Target, a DUF4399 domain-containing protein from Gammaproteobacteria (possibly one domain of it): MDKTFKVKFGVEGIALAPAGDQTANTGHHHLLIDVDQLPAENLPIPMDANHLHFGKAQTETEVTLTPGKHTLQLELGDKNHVPFNPVIVSKKITVTVK

Starting design, an antibody Fv: VH: QVQLVQSGPEVKKPGASVKVSCKASGYTFANHAISWVRQAPGQGLEWLGWIVPGNGETNYAQKFQGRVTMTTDTSTSTASMELRSLRSDDTAVYYCARRMILEVDPSGKYSPRDGAPWGQGTLVTVSS VL: DIQMTQSPVSLSASVGDRVTITCRASQSVGKSLNWYQQKPGRAPKLLIYYGNNLQTGGPSRFSGRGSETEFSLTISSLQPEDFATYYCQQYYDDPWTFGQGTKLEIK

Predicted structure:
Amino acid sequence: MDKTFKVKFGVEGIALAPAGDQTANTGHHHLLIDVDQLPAENLPIPMDANHLHFGKAQTETEVTLTPGKHTLQLELGDKNHVPFNPVIVSKKITVTVK
Amino acid sequence: QVQLVQSGPEVKKPGASVKVSCKASGYTFANHAISWVRQAPGQGLEWLGWIVPGNGETNYAQKFQGRVTMTTDTSTSTASMELRSLRSDDTAVYYCARRMILEVDPSGKYSPRDGAPWGQGTLVTVSS
Amino acid sequence: DIQMTQSPVSLSASVGDRVTITCRASQSVGKSLNWYQQKPGRAPKLLIYYGNNLQTGGPSRFSGRGSETEFSLTISSLQPEDFATYYCQQYYDDPWTFGQGTKLEIK
Repeated sequence: MDKTFKVKFGVEGIALAPAGDQTANTGHHHLLIDVDQLPAENLPIPMDANHLHFGKAQTETEVTLTPGKHTLQLELGDKNHVPFNPVIVSKKITVTVK
Repeated sequence: QVQLVQSGPEVKKPGASVKVSCKASGYTFANHAISWVRQAPGQGLEWLGWIVPGNGETNYAQKFQGRVTMTTDTSTSTASMELRSLRSDDTAVYYCARRMILEVDPSGKYSPRDGAPWGQGTLVTVSS
Repeated sequence: DIQMTQSPVSLSASVGDRVTITCRASQSVGKSLNWYQQKPGRAPKLLIYYGNNLQTGGPSRFSGRGSETEFSLTISSLQPEDFATYYCQQYYDDPWTFGQGTKLEIK
């Protein structure tokens, strides 16, 4: 049975907080769900069930996952959804849904 | 561990072409741009362009537009750069390099994934 | 193209000296700037990445500073093995461009 839960961007969850990096802090968050390899560079990050785009004002989202292990990771994209150069990502975390 | 291993040295005459290869291992080859950079003897470094292997997208430096072709073979994880109509001033060491990936921890500190991997270089000598 | 201008082009210094090399970009590159060390006959070796991050295993006497258009590499106490040519490189925008290099010689 699928479970819906809230993912918070920040201290209590998966986070991207590039300290002192004014350019990176203008980036938009892309939540990668069960994405093993990072998306192709120099193209927009996909927008689908496994790649959720968030504007820089969003601090949380709800995610519905099937039972089992899943991975979550954030990646920064620019206004055109293209990954930054260098690529900037959060640490990948694993969650288990019962 | 990420590695970029390049083909051996080449000696060519003016007007010929050269193809330098770069075999990648230790990461998902298809998704990460590979740049080519060269260094003439006693000179600085010069970028030739990049390719994204999985989709074949390229961007060539204007100086080399029309003379350079970058290709990849994803089945062998190999990037190649061909430079045509060689001149003596194309004598250089040619390097492949992959784009850097940074992980940010919750405190905002960067750490590199794989550093900034470069190949060992390939000397191409153009002489009559 | 983003022009990278290094200063000085060369310098001589004694073991133990503090040395600073600067790199100026013609337009902002954010923090997308690397410093490389290159010894004769060798490939460039990454020393500082993303403006101010020392590569793993690099000597702590090396530090990077700056952002946007003004960057510097500092060696706090020069050692004999530090004589080399140092390059800055921006990768913010295509084409990648490099400073012209700073040759560091030990007196």

The starting design covered two neighboring loop stretches of the target. CDR-H1 and CDR-H2 met the one from Q37 to N42, with E41 at the center of several polar contacts. CDR-H3 ran along the other, N85 to V89, pairing backbone to backbone with V87 and V89 and reaching across to P18 and D21. The light chain added contacts at D21, N85 and P86.

Binder residues carry the prefix VH or VL, and residues without a prefix belong to the target. Numbering runs sequentially along each chain and follows no antibody scheme. All structures and binding changes here were computed, and none was checked by experiment.

## Mutant 1: VH T28V/H32I

The VH T28V/H32I mutant was predicted to bind much more weakly than the starting design. In CDR-H1, VH T28 had rested against Q37, while VH H32 had packed against L38 and E41 and hydrogen-bonded to E41. The mutant could not be placed reliably on the target, so its contacts were unknown. Isoleucine has no side-chain donor to offer a carboxylate, which may have mattered, but the two mutations were not separated.

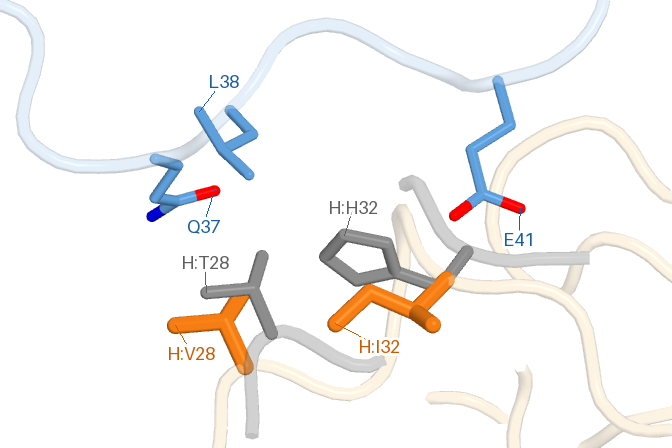
VH T28V/H32I beside target Q37, L38 and E41, with old side chains in gray, new ones in orange and target residues in blue. Dashes in these pictures mark polar contacts in a single prediction; some don't hold up in repeat predictions, and the text doesn't count them.

## Mutant 2: VH V104I and VL Y91F

Combining VH V104I with VL Y91F was predicted to weaken binding relative to the starting design. VH I104, in CDR-H3, kept the backbone hydrogen bond to V89 but packed against I88, where valine had touched L16 and P18. VL F91, in CDR-L3, stayed on P86 but lost both the packing and the backbone hydrogen bond that tyrosine had made with N85. VL Y50 also lost its packing against D21 and P86. Two conservative mutations thus seemed to loosen contacts beyond their own positions.

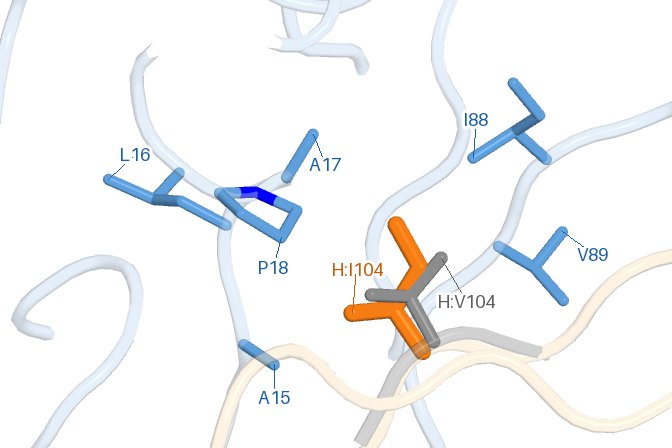
VH V104I among target residues including L16, P18, I88 and V89.

## Mutant 3: VH Y110R

VH Y110R was predicted to weaken binding sharply compared with the starting design. The CDR-H3 tyrosine had lain against P18, D21 and I88 and hydrogen-bonded to D21. Arginine might seem a natural partner for that aspartate, yet no dependable model of the complex emerged. A flexible, charged chain was probably a poor substitute for a flat ring on the nonpolar surface of P18 and I88.

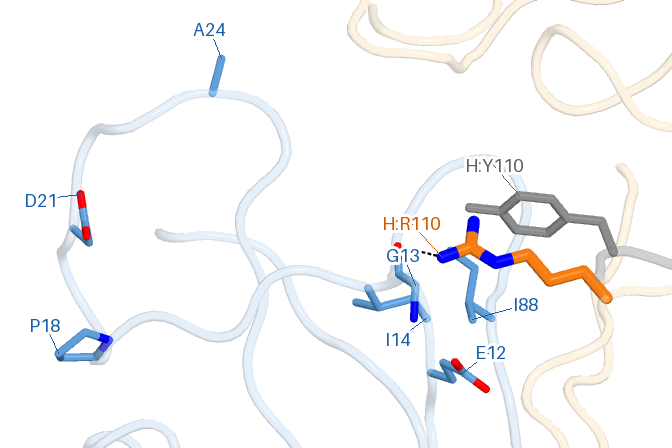
VH Y110R near target P18, D21 and I88.

## Mutant 4: VH R99K/Y110V

With VH R99K/Y110V, the Fv was predicted to bind more weakly than the starting design. VH R99, at the base of CDR-H3, had formed a salt bridge with E41, hydrogen-bonded to N42 and packed against E41 and N85. Lysine keeps the charge but has less reach and fewer hydrogen-bonding options, and valine at VH 110 has neither the ring nor the hydroxyl of tyrosine. The binding orientation was uncertain, and either mutation could have been responsible.

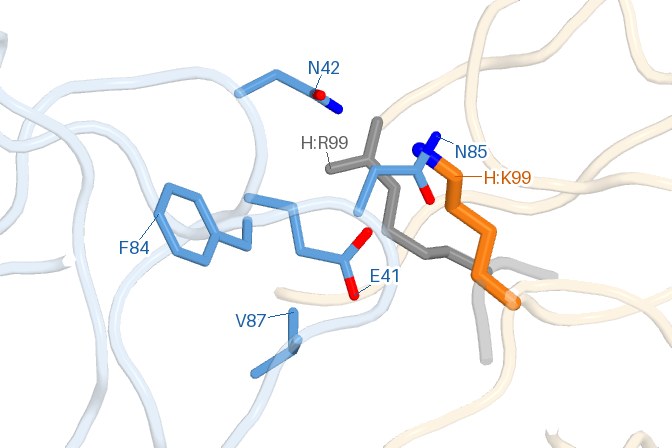
VH R99K near target E41, N42 and N85.

## Mutant 5: VH R99N

On its own, VH R99N was predicted to weaken binding against the same starting design. Asparagine is neutral and short, so it could not reproduce the salt bridge to E41 and was unlikely to span the gap from E41 to N85. No reliable structure was available to confirm this. The result suggested that polarity alone was not enough here, and that arginine's length, its charge or both were useful.

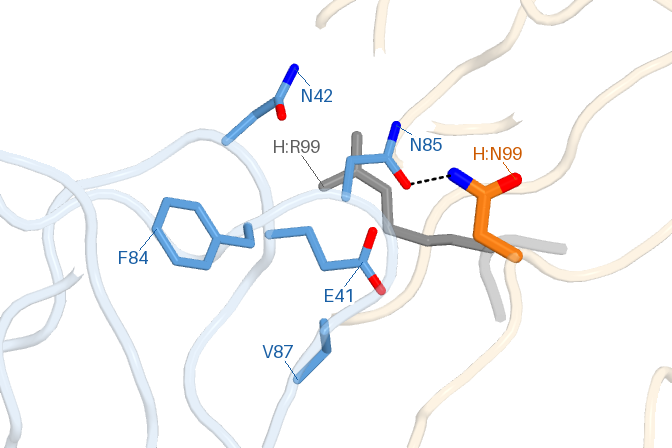
VH R99N with target E41, N42 and N85 nearby.

## Mutant 6: VH H32Y and VL Y50Q

The mutant carrying VH H32Y and VL Y50Q was predicted to bind far more weakly than the starting design. It replaced the histidine bonded to E41 with a larger ring. It also removed the CDR-L2 tyrosine that had hydrogen-bonded to D21 and packed against D21 and P86. Both replacements can form hydrogen bonds, but their shapes differ from the originals. The complex could not be modelled with confidence, leaving the cause unresolved.

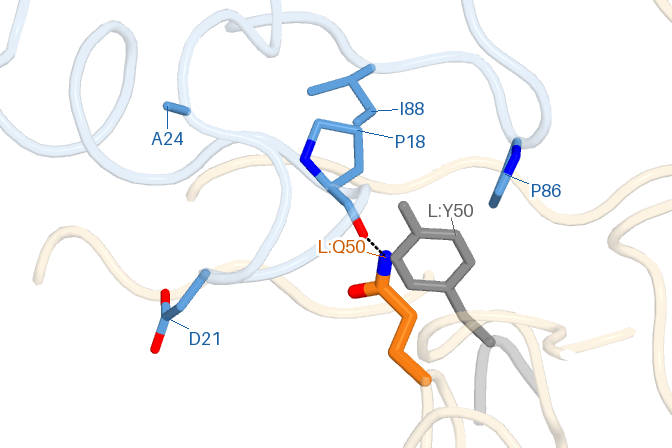
VL Y50Q near target D21 and P86.

## Mutant 7: VH A33I and VL S32V

VH A33I together with VL S32V was predicted to strengthen binding over the starting design. In CDR-H1, VH I33 retained alanine's backbone hydrogen bond to E41 and added packing against E41 and N42. In CDR-L1, VL V32 gave up serine's hydrogen bond to the N85 backbone and packed against P86. Nearby, VH R99 switched its hydrogen bond from N42 to N85, VH E57 formed one with N42, and VL Y91 lost its packing on N85.

Both mutations put a branched nonpolar group where a small residue had been, plausibly filling spare room, although their separate contributions were unknown. This mutant became the best design so far, and both mutations were carried forward.

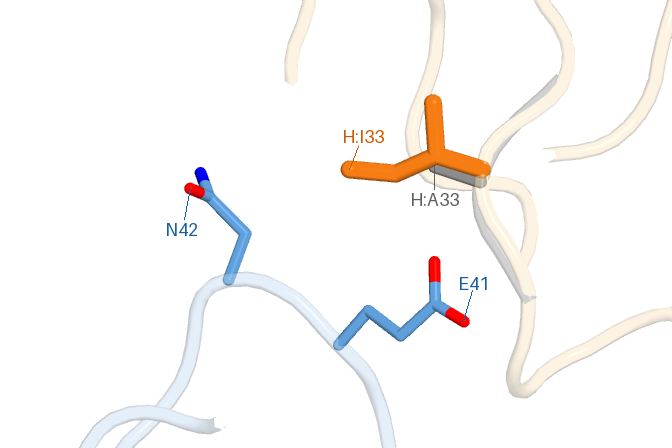
VH A33I against target E41 and N42.

## Mutant 8: VH H32R/R113Y

Adding VH H32R/R113Y gave a mutant predicted to bind more tightly than mutant 7. VH R32 traded histidine's packing and hydrogen bond for a salt bridge with E41 and a hydrogen bond to the P39 backbone. In CDR-H3, VH R113 had only grazed L38 and Q73, whereas tyrosine packed against L38 and V89. Meanwhile, VH R99 lost its contacts with N85, and VH M100 lost its backbone bond to V87.

A cation beside the acidic loop and a ring on two aliphatic side chains both made chemical sense, and the gain could have come from either. Both were kept in the new best design so far.

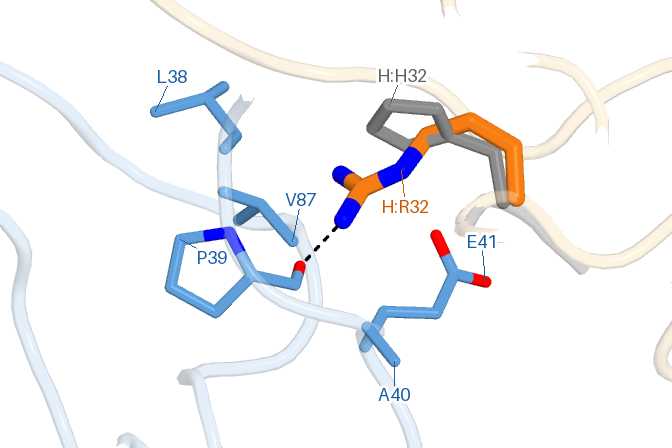
VH H32R beside target L38, P39, A40 and E41.

## Mutant 9: VH Y113D and VL Y91V

A large weakening of binding was predicted for VH Y113D with VL Y91V, relative to mutant 8. Aspartate put a short, charged group at the position that had covered L38 and V89. Valine removed the ring from VL 91, which had packed against P86 and bonded to N85 through its backbone. The mutant had no trustworthy docked structure, but losing two aromatic contacts with nonpolar residues was a plausible explanation.

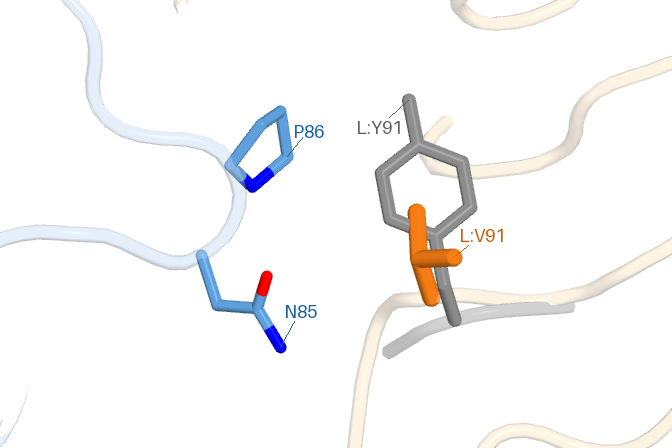
VL Y91V next to target N85 and P86.

## Mutant 10: VH R32Y

The single mutation VH R32Y was predicted to make the best design so far bind much more weakly. Tyrosine packed against E41 but made neither the salt bridge nor the hydrogen bond to the P39 backbone. Other contacts along this loop went too: VH N31 with P39, VH E57 with N42, and the packing of VH R99 against E41. This comparison isolated VH 32 and suggested that arginine's long reach and polar tip held the loop in a way a rigid ring could not.

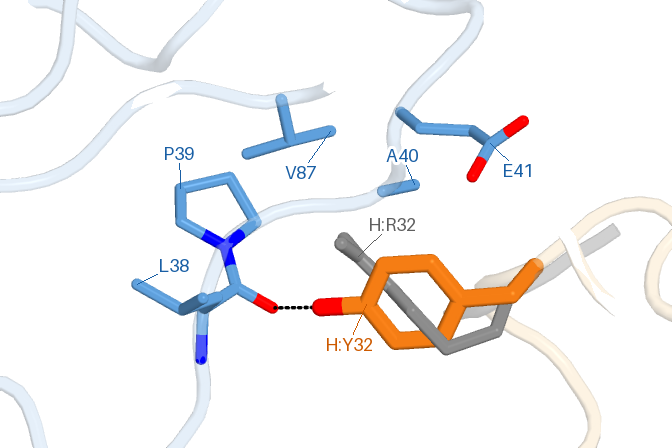
VH R32Y near target P39 and E41.

## Mutant 11: VH E57S/M100E

VH E57S/M100E was predicted to bind far more weakly than mutant 8. Shortening VH E57 in CDR-H2 to serine removed its hydrogen bond to N42. At VH 100 in CDR-H3, methionine and glutamate alike made only marginal contact with P86 and V87. The Fv shifted on the target, and VH R99 no longer packed against E41. These few contact changes did not fully explain so large an effect, although a new negative charge near nonpolar residues may have been costly.

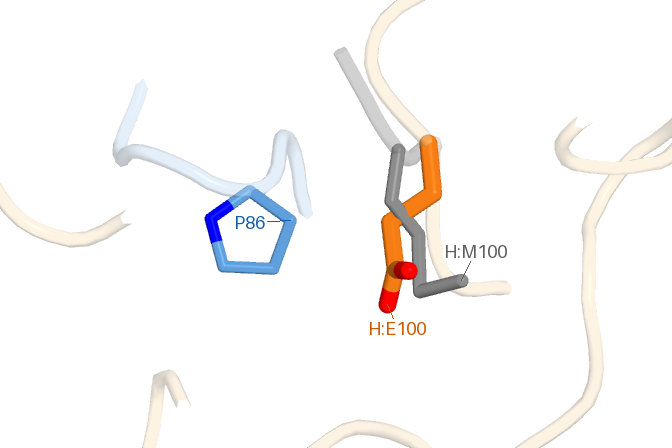
VH M100E near target P86.

## Mutant 12: VH N55F and VL Y91G

Pairing VH N55F with VL Y91G was predicted to weaken binding greatly relative to mutant 8. In CDR-H2, VH F55 packed against A40, where asparagine had only brushed N42. VL G91 still bonded to N85 through the backbone but had no side chain to cover P86.

The Fv settled in a different position, with VH I33 and VH W50 against N42 and VH R99 bonded to the F84 backbone. However, VH N31 and VH R32 lost their hydrogen bonds to the L38 and P39 backbones, and VH N31 stopped packing on P39. The new contacts apparently did not make up for the losses at CDR-H1 and P86.

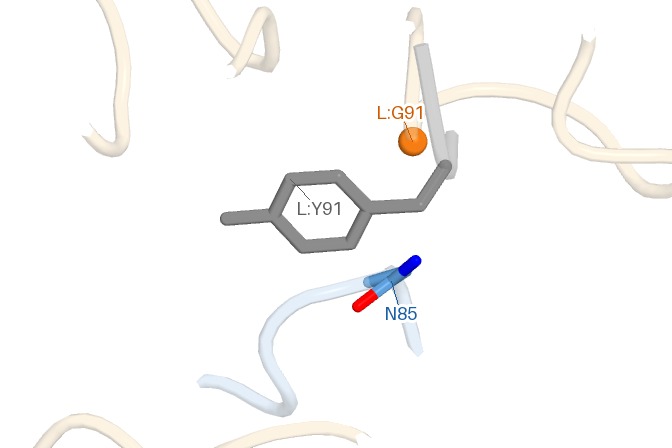
VL Y91G near target N85, with the previous binder superimposed on the mutant's pose.

## Mutant 13: VH V52L

With VH V52L, the Fv was predicted to bind more tightly than mutant 8. Valine at this CDR-H2 position had packed against N42, while the longer leucine reached L43, and VH I33 packed against N42 in this model. The salt bridge from VH R32 to E41 and the hydrogen bond from VH E57 to N42 both disappeared, so neither appeared indispensable. Leucine-to-leucine packing was the likely source of the gain. The mutation was retained, making this the best design so far.

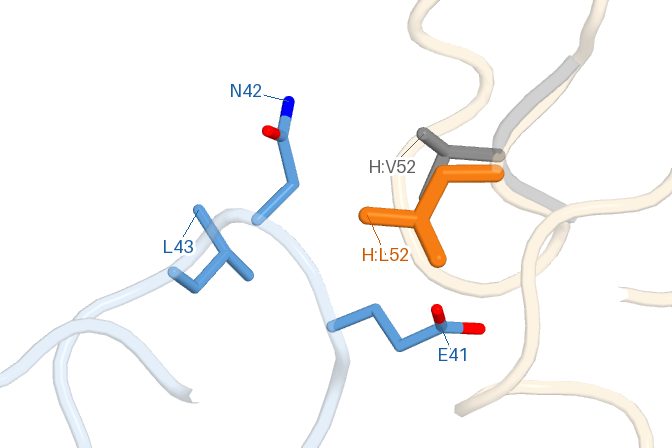
VH V52L beside target E41, N42 and L43.

## Mutant 14: VH R32I/V104Y

Compared with mutant 13, VH R32I/V104Y was predicted to bind much more weakly. VH Y104 kept the backbone bond to V89, which had been valine's only steady contact in that design. It added a hydrogen bond to the G10 backbone and packing against G10, V11, I88, V89 and S90. VH I32, however, lost arginine's bond to the P39 backbone and scarcely reached E41. VH I33 also came off N42, and VH L52 came off L43.

A richer set of contacts at one site did not ensure a better design. Damage along the P39 to L43 loop would fit mutant 10, but the tyrosine was not tested alone and could also have contributed.

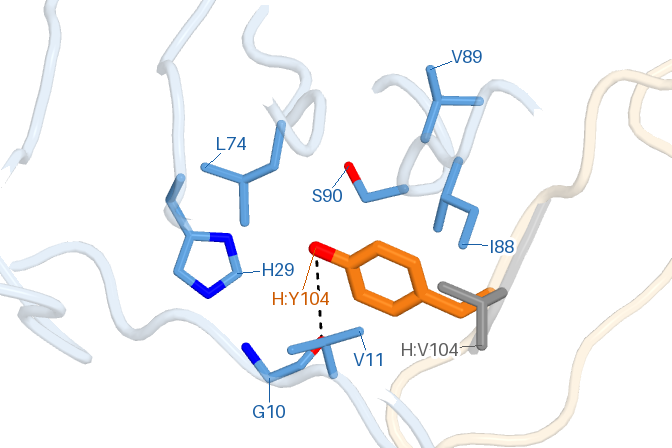
VH V104Y among target G10, V11, I88, V89 and S90.

## Mutant 15: VH E57R/G108H

VH E57R/G108H was predicted to weaken binding relative to mutant 13. VH E57 had only skimmed N42, and arginine did little more at N42 and L43. In CDR-H3, VH G108 had no steady contact in that design, whereas histidine packed against P18. VH Y110 also regained packing on P18, and VL Y50 regained its hydrogen bond to D21. The contacts did not explain the decline, which may have reflected the charge reversal or the loss of glycine's flexibility.

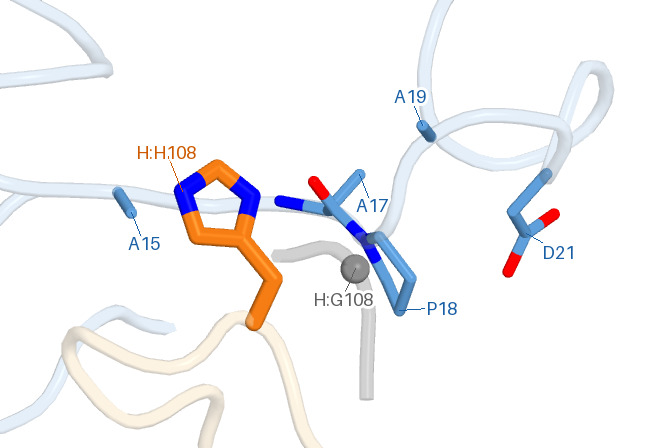
VH G108H near target A17, P18 and A19.

## Mutant 16: VH G108M

VH G108M was predicted to leave binding essentially unchanged from mutant 13. Methionine packed against A17 and P18, where glycine had made no lasting contact. The position therefore tolerated a side chain, but the extra packing at this edge of the site seemed to offer no net benefit. The mutation was not carried forward.

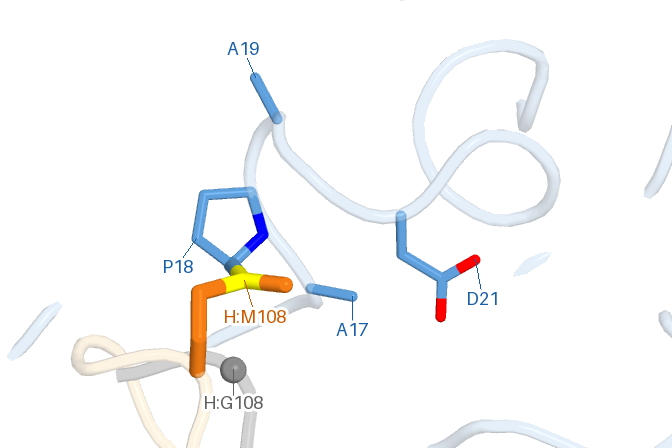
VH G108M next to target A17 and P18.

## The final design and what the target favors

The best design overall was mutant 13, carrying VH H32R/A33I/V52L/R113Y and VL S32V. It was predicted to bind much more tightly than the starting design, and its interface was modelled with confidence.

Final design: VH: QVQLVQSGPEVKKPGASVKVSCKASGYTFANRIISWVRQAPGQGLEWLGWILPGNGETNYAQKFQGRVTMTTDTSTSTASMELRSLRSDDTAVYYCARRMILEVDPSGKYSPYDGAPWGQGTLVTVSS VL: DIQMTQSPVSLSASVGDRVTITCRASQSVGKVLNWYQQKPGRAPKLLIYYGNNLQTGGPSRFSGRGSETEFSLTISSLQPEDFATYYCQQYYDDPWTFGQGTKLEIK

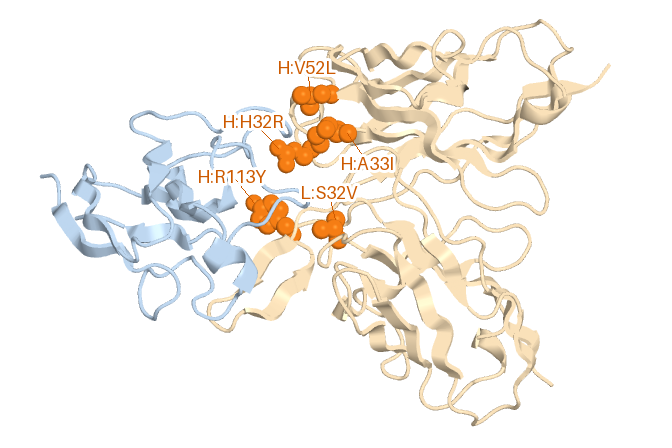
The whole final complex, with the target in pale blue, the binder in pale orange and the side chains that differ from the start as orange spheres.

Along the Q37 to L43 loop, the predictions favored polar anchors flanked by aliphatic packing. VH N31 bonded to the L38 and E41 backbones, and VH R32 bonded to the P39 backbone. VH R32 and VH R99 both lay against E41, although neither formed a salt bridge in the final model. Beside them, VH I33 covered E41 and N42, and VH L52 reached L43. The evidence from single mutations supported arginine at VH 32 and VH 99 and leucine at VH 52.

Along N85 to V89, the predictions favored backbone pairing with nonpolar or aromatic cover. VH L102 and VH V104 paired with the target backbone, VH I101 packed against L38 and V87, and VH Y110 covered I88. VH Y113 lay across L38 and V89 and hydrogen-bonded to Q73. P86 was surrounded by VH L102, VL V32, VL Y50 and VL Y91. Of these side chains, only VH Y110 was tested alone.

The predictions argued most directly against tyrosine at VH 32, asparagine at VH 99 and arginine at VH 110. Less certainly, because the mutations came in pairs, they disfavored isoleucine at VH 32, acidic residues at VH 100 or VH 113, and replacing the tyrosines at VL 50 or VL 91. Extra contacts toward G10 or P18 brought no predicted gain in the mutants tried, and the favored designs improved packing around the two central loops while keeping CDR-H1 anchored.